# Nanobody variants against an HTH deoR-type domain-containing protein

The nanobody covered a mostly helical surface of its target, an HTH deoR-type domain-containing protein. A patch of tryptophan, valine and proline lay there beside a polar stretch rich in arginine. All structures and outcomes reported here were computed with a structural model and, although plausible, have not been checked by experiment.

Target sequence: MNENTPDAPTSAIERRDQLLQAMRQDGGAWDWVRARASYVVEPDPRTVRRDLEQLRKSGAIYRDRETGKYQAG

Starting nanobody (VHH) sequence: EVQLVESGGGVVQPGGSLRLSCAASGFTFSSYDMSWVRQAPGKGPEWVSWIVYNGDYTFYADSVKGRFTISRDNSKNTLYLQMNSLRPEDTALYYCAREDFSSLDRSFDYSSQGTLVTVSS

This is the structural model for those sequences.
């Protein structure tokens, strides 16, 4: 693993936390394509769409009803 | 009520092709990602392919990549699976399924009954 690359997550909870941290750090509006590109190991698209929905359900991010994109804050 | 009705199964020789269709009704089809799933005799379900709600992206299991093509026509509320270069190991019951990303307990909230595809010489 490159010294500038975060370690791959070892659990679904850690994976979702890494996504949330990326969204908080970089800001802006996120679709699932942008989200998928942020993962250390790019998962299948179904995992990405589920991770975003789980973060939204938990209240950590919200989804803009007009654009369908997600934001951390 | 949500309904998914598949068609297009049958018996074909190895190397042959089939096209499966899945007609959707009772929901806003264009708002949902869709998948094809297959179940070979005596085995558990195996996810085959996925297509995003607007059709712009697809994803495939390694076992079918390069041979199968998922597509959708949202104006006809229909999902398709084009299966080329079929092999005996593709023999299975094929069904379409609606993705449910709000659940951690299940991947799909509705599935069709399935259409049998038999690949044999």
């Amino acid at each position: 693993m490159n010294e500038n690359t975060p370690d791959a997550p070892t659990s679904a909870i850690e994976r979702r936390d890494q996504l949330l941290q990326a969204m908080r750090q970089d800001g802006g509006a996120w679709d699932w394509v942008r989200a998928r590109a942020s993962y250390v190991v790019e998962p299948d698209p179904r995992t990405v769409r589920r991770d975003l929905e789980q973060l939204r359900k938990s209240g950590a991010i919200y989804r803009d009803r007009e654009t369908g994109k997600y934001q951390a804050g | 009520e949500v309904q998914l009705v598949e068609s297009g199964g049958g018996v074909v020789q190895p190397g042959g092709s089939l096209r499966l269709s899945c007609a959707a009704s009772g929901f806003t089809f264009s708002s949902y990602d869709m998948s094809w799933v297959r179940q070979a005799p005596g085995k558990g379900p195996e996810w085959v392919s996925w297509i995003v709600y607007n059709g712009d992206y697809t994803f495939y299991a390694d076992s079918v990549k390069g041979r199968f093509t998922i597509s959708r026509d949202n104006s006809k509320n229909t999902l398709y699976l084009q299966m080329n270069s079929l092999r005996p190991e593709d023999t299975a019951l094929y069904y379409c399924a609606r993705e449910d990303f709000s659940s951690l307990d299940r991947s799909f909230d509705y599935s069709s009954q399935g259409t049998l595809v038999t690949v044999s010489s």

Residues are numbered sequentially along each chain, without an antibody numbering scheme. Every change was made in the binder, and each design was built on and compared with the running best, initially the starting sequence.

## 1. W50V and S102E

Binder Trp50 rested against target Trp32, Pro45 and Arg46, while binder Ser102 made backbone hydrogen bonds to target Gln54 and Lys57. With both replaced, predicted binding was much weaker. No reliable pose emerged. Valine probably could not fill the space left by the indole ring, although the glutamate may also have contributed.

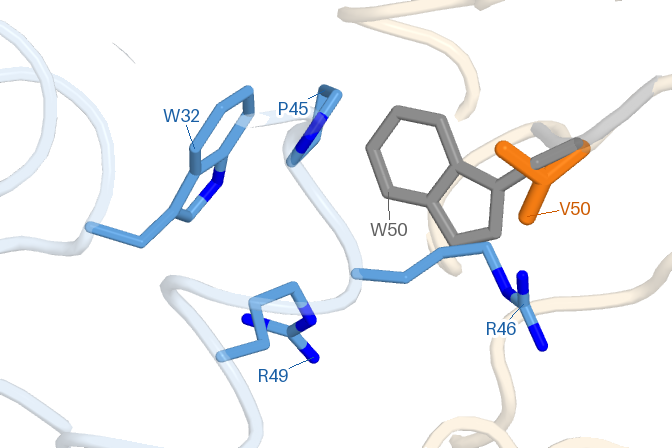
W50V laid onto the earlier design's pose, with the old side chain in gray, the new one in orange, and target Trp32, Pro45, Arg46 and Arg49 in blue. These views use one predicted model apiece and draw its polar contacts as dashes; the discussion ignores those that don't recur across predictions.

## 2. S102T and S103D

Both binder serines formed backbone hydrogen bonds, Ser102 to target Gln54 and Lys57, and Ser103 to target Arg50. This design was predicted to bind worse, and its placement was uncertain. The loop's fit may have been disturbed, but this pair alone could not show by which change.

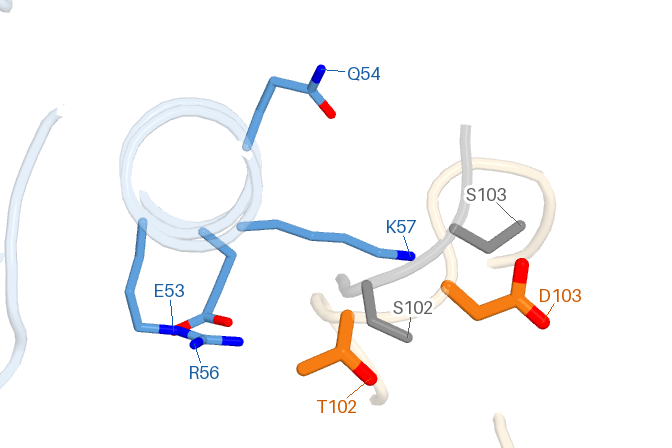
S102T and S103D with target Glu53, Gln54, Arg56 and Lys57.

## 3. F59H and F101V

Binder Phe59 lay against target Asp44 and Pro45. Binder Phe101 contacted target Arg46, Arg49, Arg50 and Glu53, with a backbone hydrogen bond to Gln54. The changes were predicted to destabilize the complex, and no dependable contacts could be assigned. Both reduced nonpolar surface, a plausible cost at either site.

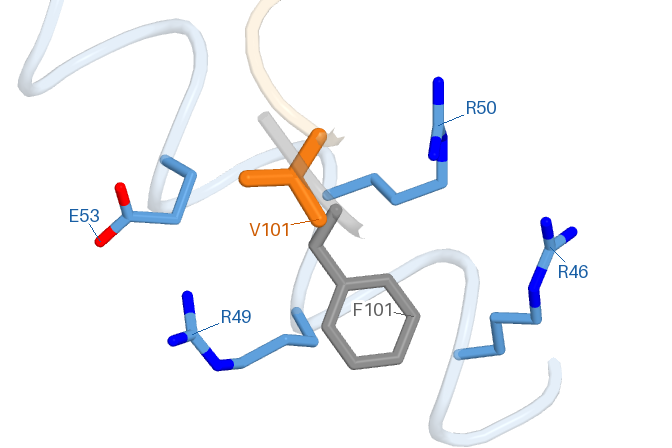
F101V with target Arg46, Arg49, Arg50 and Glu53.

## 4. W50M and D100S

Binder Trp50 touched target Trp32, Pro45 and Arg46, and binder Asp100 made a backbone hydrogen bond to target Arg50. The variant was predicted to bind far worse and had no well-defined pose. Flexible methionine may be a poor substitute for a broad ring, and losing a negative charge near arginines could have added to the penalty.

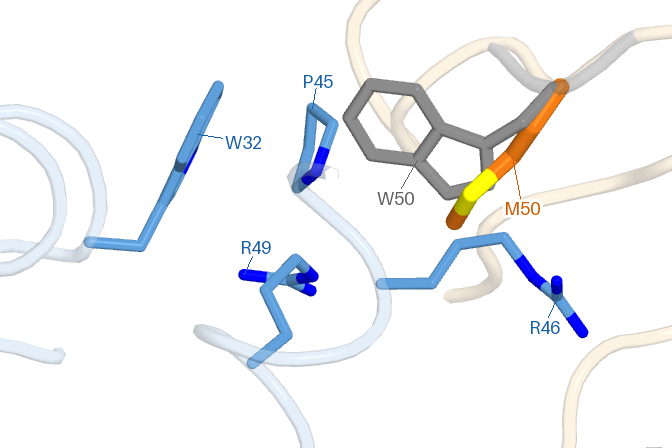
W50M laid onto the earlier pose, with target Trp32, Pro45, Arg46 and Arg49.

## 5. F101D

Aspartate replaced the binder ring that sat among target Arg46, Arg49, Arg50 and Glu53. This change alone made predicted binding much weaker, and the binder could not be placed with confidence. Despite its positive charges, the site appeared to prefer a large, flat side chain, which can lie along arginine's carbon chain and guanidinium group.

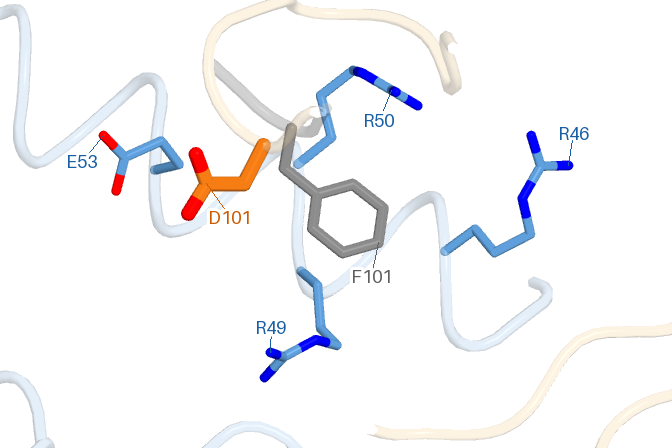
F101D laid onto the earlier pose, with target Arg46, Arg49, Arg50 and Glu53.

## 6. L104D

Binder Leu104 leaned on target Gln54. With aspartate there, predicted binding was stronger, and the design became the running best. Asp104 kept the Gln54 contact and formed a salt bridge with target Arg16. The gain probably came from pairing with a charge that leucine could not use.

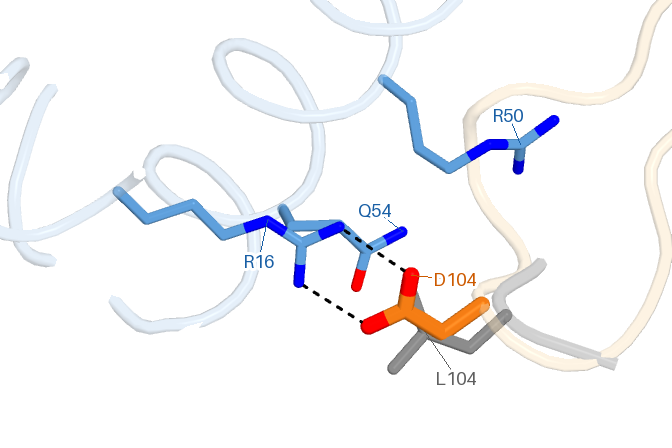
L104D with target Arg16, Arg50 and Gln54.

## 7. Y57W and E99D

In the running best, binder Tyr57 covered target Trp32 and Val33, and binder Glu99 lay against target Arg46. The pair of changes was predicted to destabilize the complex severely, leaving no trustworthy pose. Although both preserved chemical class, tryptophan may have been too bulky, or aspartate too short to reach its partner.

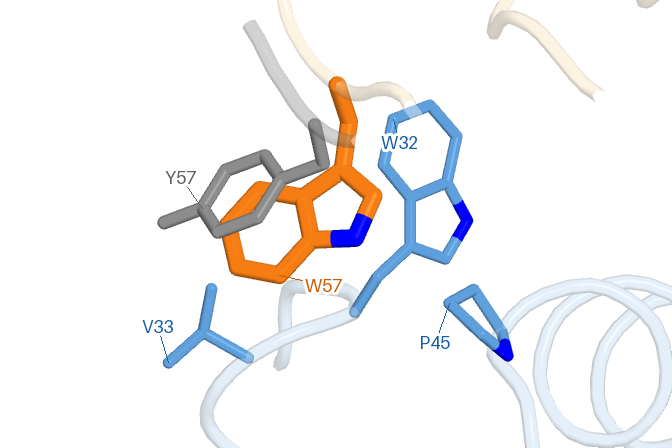
Y57W with target Trp32, Val33 and Pro45.

## 8. F101L and R106E

Binder Phe101 spanned target Arg46, Arg49, Arg50 and Glu53, whereas binder Arg106 only grazed Arg50. The design was predicted to bind worse.

Leu101 retained target Arg49 and Glu53 but lost Arg46, Arg50 and the backbone bond to Gln54. Glu106 formed a salt bridge with target Arg46 and contacted Arg50. Elsewhere, binder Trp50 and Val52 settled against target Arg49, and binder Glu99 formed a salt bridge with target Arg50. Loss of the ring probably outweighed these gains, though neither change was tested alone.

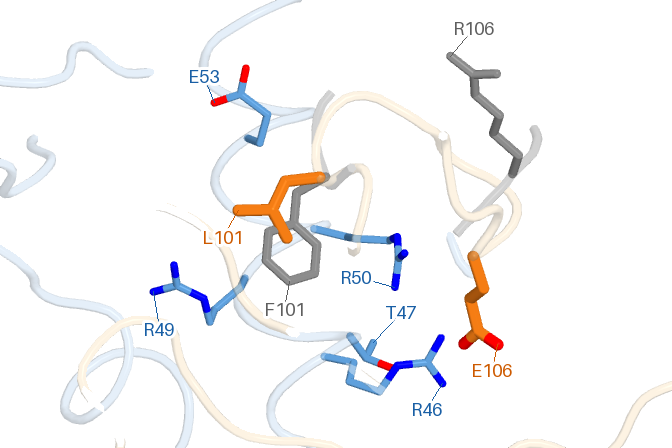
F101L and R106E with target Arg46, Thr47, Arg49, Arg50 and Glu53.

## 9. F101S

Serine took the place of binder Phe101, which had touched target Arg46, Arg49, Arg50 and Glu53. Much weaker binding was predicted, with no reliable arrangement of the chains. Because serine is uncharged, this suggested that the missing ring, more than the added charge, also explained design 5.

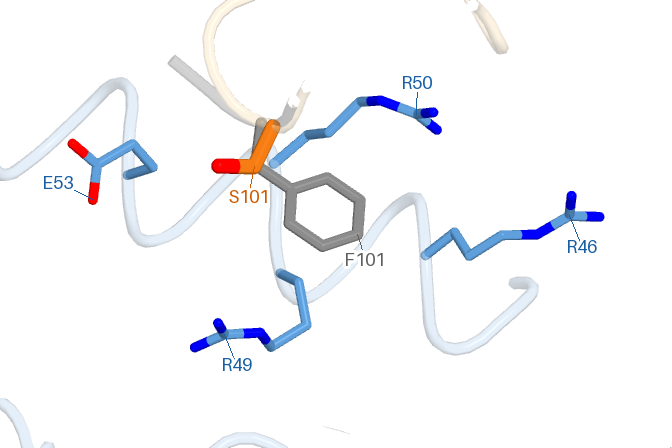
F101S with target Arg46, Arg49, Arg50 and Glu53.

## 10. V52I and S107E

Binder Val52 made only marginal contact with target Trp32 and Arg49, as did binder Ser107 with target Arg50. Together the changes were predicted to stabilize the complex, and both joined L104D in the running best. Ile52 fitted against target Trp32 and Arg49, and Glu107 formed a salt bridge with target Arg46. Closer packing, the new charge pair or both could account for the gain.

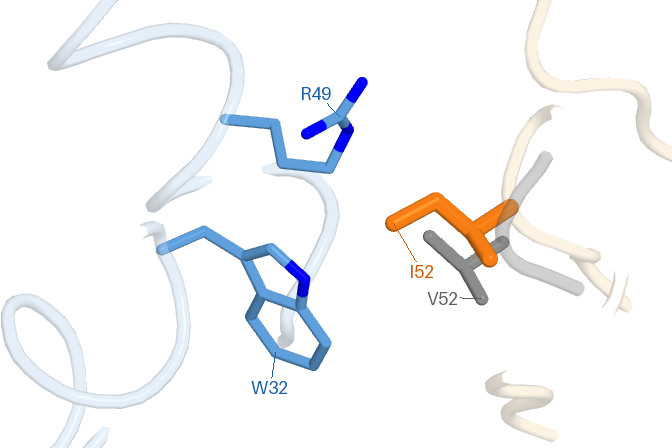
V52I with target Trp32 and Arg49.

## 11. S102T

Binder Ser102 held target Gln54 and Lys57 through backbone hydrogen bonds. Predicted binding was essentially unchanged with threonine, so the running best kept serine. Thr102 made the same bonds, apparently undisturbed by its extra methyl group. This pointed to S103D as the likelier burden in design 2, although the background sequence differed.

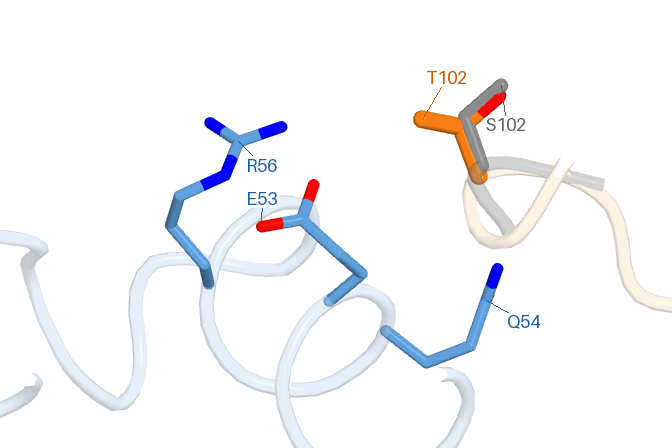
S102T with target Glu53, Gln54 and Arg56.

## 12. I52D and S103D

Binder Ile52 sat against target Trp32 and Arg49, and binder Ser103 made a backbone hydrogen bond to target Arg50. The double aspartate design was predicted to bind far worse.

Asp52 lost target Trp32 and scarcely reached Arg49, while Asp103 lost the hydrogen bond and merely brushed target Arg50 and Gln54. Binder Asp33 also lost its packing against target Arg49. A carboxylate probably suited the nonpolar tryptophan surface poorly, and the missing backbone bond may have compounded the effect.

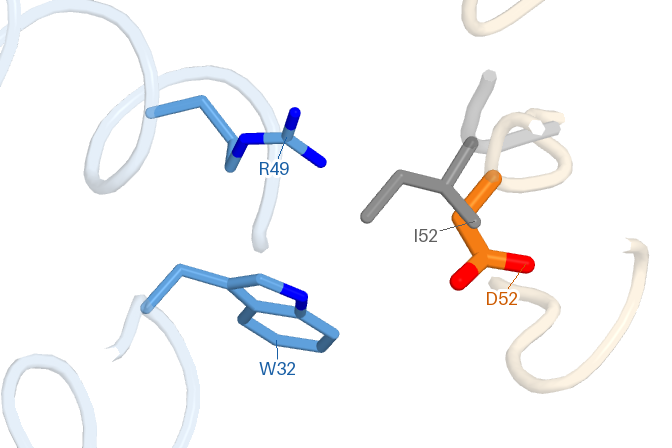
I52D with target Trp32 and Arg49.

## 13. D33Y

Binder Asp33 lay against target Arg49 and formed a salt bridge with it. Tyrosine was predicted to destabilize the complex greatly, and the binder's position became uncertain. The likely causes were loss of the charge pair and crowding by the larger side chain.

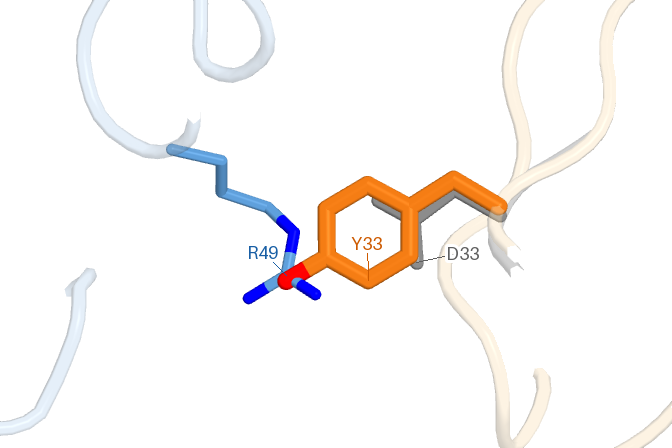
D33Y laid onto the earlier pose, with target Arg49.

## 14. S35Y and F101D

Binder Ser35 just reached target Arg46, while binder Phe101 engaged target Arg46, Arg49, Arg50 and Glu53. Predicted binding was far weaker, and no pose was well supported. F101D alone had produced a large loss in design 5 and probably sufficed here, leaving the effect of S35Y unknown.

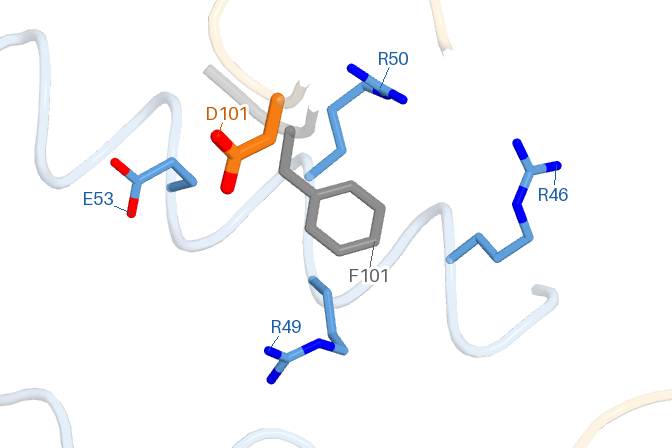
F101D overlaid on the earlier pose, with target Arg46, Arg49, Arg50 and Glu53.

## 15. Y53P and E107S

In the running best, binder Tyr53 lightly touched target Arg49, and binder Glu107 formed a salt bridge with target Arg46. This variant was predicted to bind much worse, and its contacts could not be resolved. Serine cannot form that bridge, and proline may have distorted the loop next to binder Ile52, but the two effects were not separated.

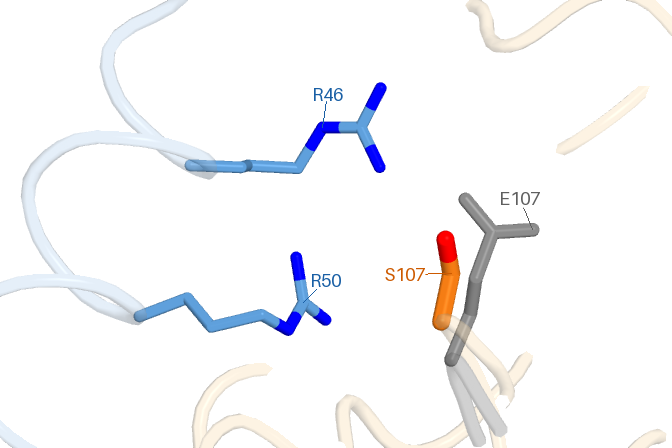
E107S with target Arg46 and Arg50.

## 16. F101Y and S102T

Binder Phe101 contacted target Arg46, Arg49, Arg50 and Glu53, with a backbone bond to Gln54, and binder Ser102 made backbone bonds to target Gln54 and Lys57. The design was predicted to bind better and became the running best.

Tyr101 and Thr102 preserved all these contacts, and Thr102 also pressed against target Glu53. Since S102T alone had been neutral, tyrosine probably supplied the gain, by itself or in concert with threonine. Its unchanged contacts did not explain why the hydroxyl helped.

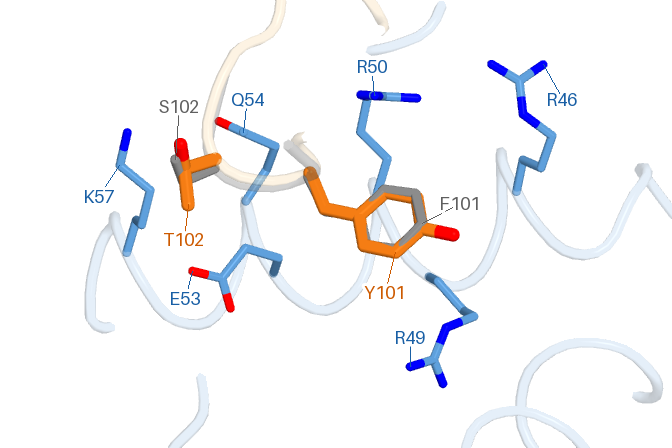
F101Y and S102T with target Arg46, Arg49, Arg50, Glu53, Gln54 and Lys57.

## Overall result and target preferences

Design 16 was the best overall. It carried V52I, F101Y, S102T, L104D and S107E, and was predicted to bind far better than the start, with a confidently modelled interface.

Final sequence: EVQLVESGGGVVQPGGSLRLSCAASGFTFSSYDMSWVRQAPGKGPEWVSWIIYNGDYTFYADSVKGRFTISRDNSKNTLYLQMNSLRPEDTALYYCAREDYTSDDREFDYSSQGTLVTVSS

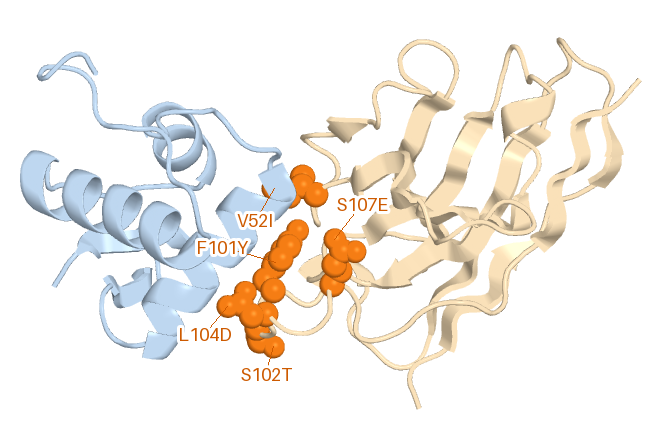
The whole final complex, with the target in pale blue, the binder in pale orange, and side chains that differ from the start as orange spheres.

The predictions favored an aromatic ring at binder position 101, preferably tyrosine, among target Arg46, Arg49, Arg50 and Glu53. Around it they favored acidic side chains with specific partners: binder Asp33 with target Arg49, binder Glu99 and Glu107 with target Arg46, and binder Asp104 with target Arg16. Aromatic or nonpolar binder residues Trp47, Trp50, Ile52, Tyr57 and Phe59 covered the surface around target Trp32, Pro45 and Arg46. Binder positions 100 to 103 supplied backbone hydrogen bonds, with either serine or threonine accepted at 102.

The predictions most clearly disfavored small polar residues at binder position 101 and tyrosine at 33. Paired changes also cautioned, less directly, against shrinking Trp50, putting aspartate at 52 or 103, or putting proline at 53. On this arginine-rich surface, added negative charge appeared useful where it reached a partner without sacrificing packing or backbone bonds.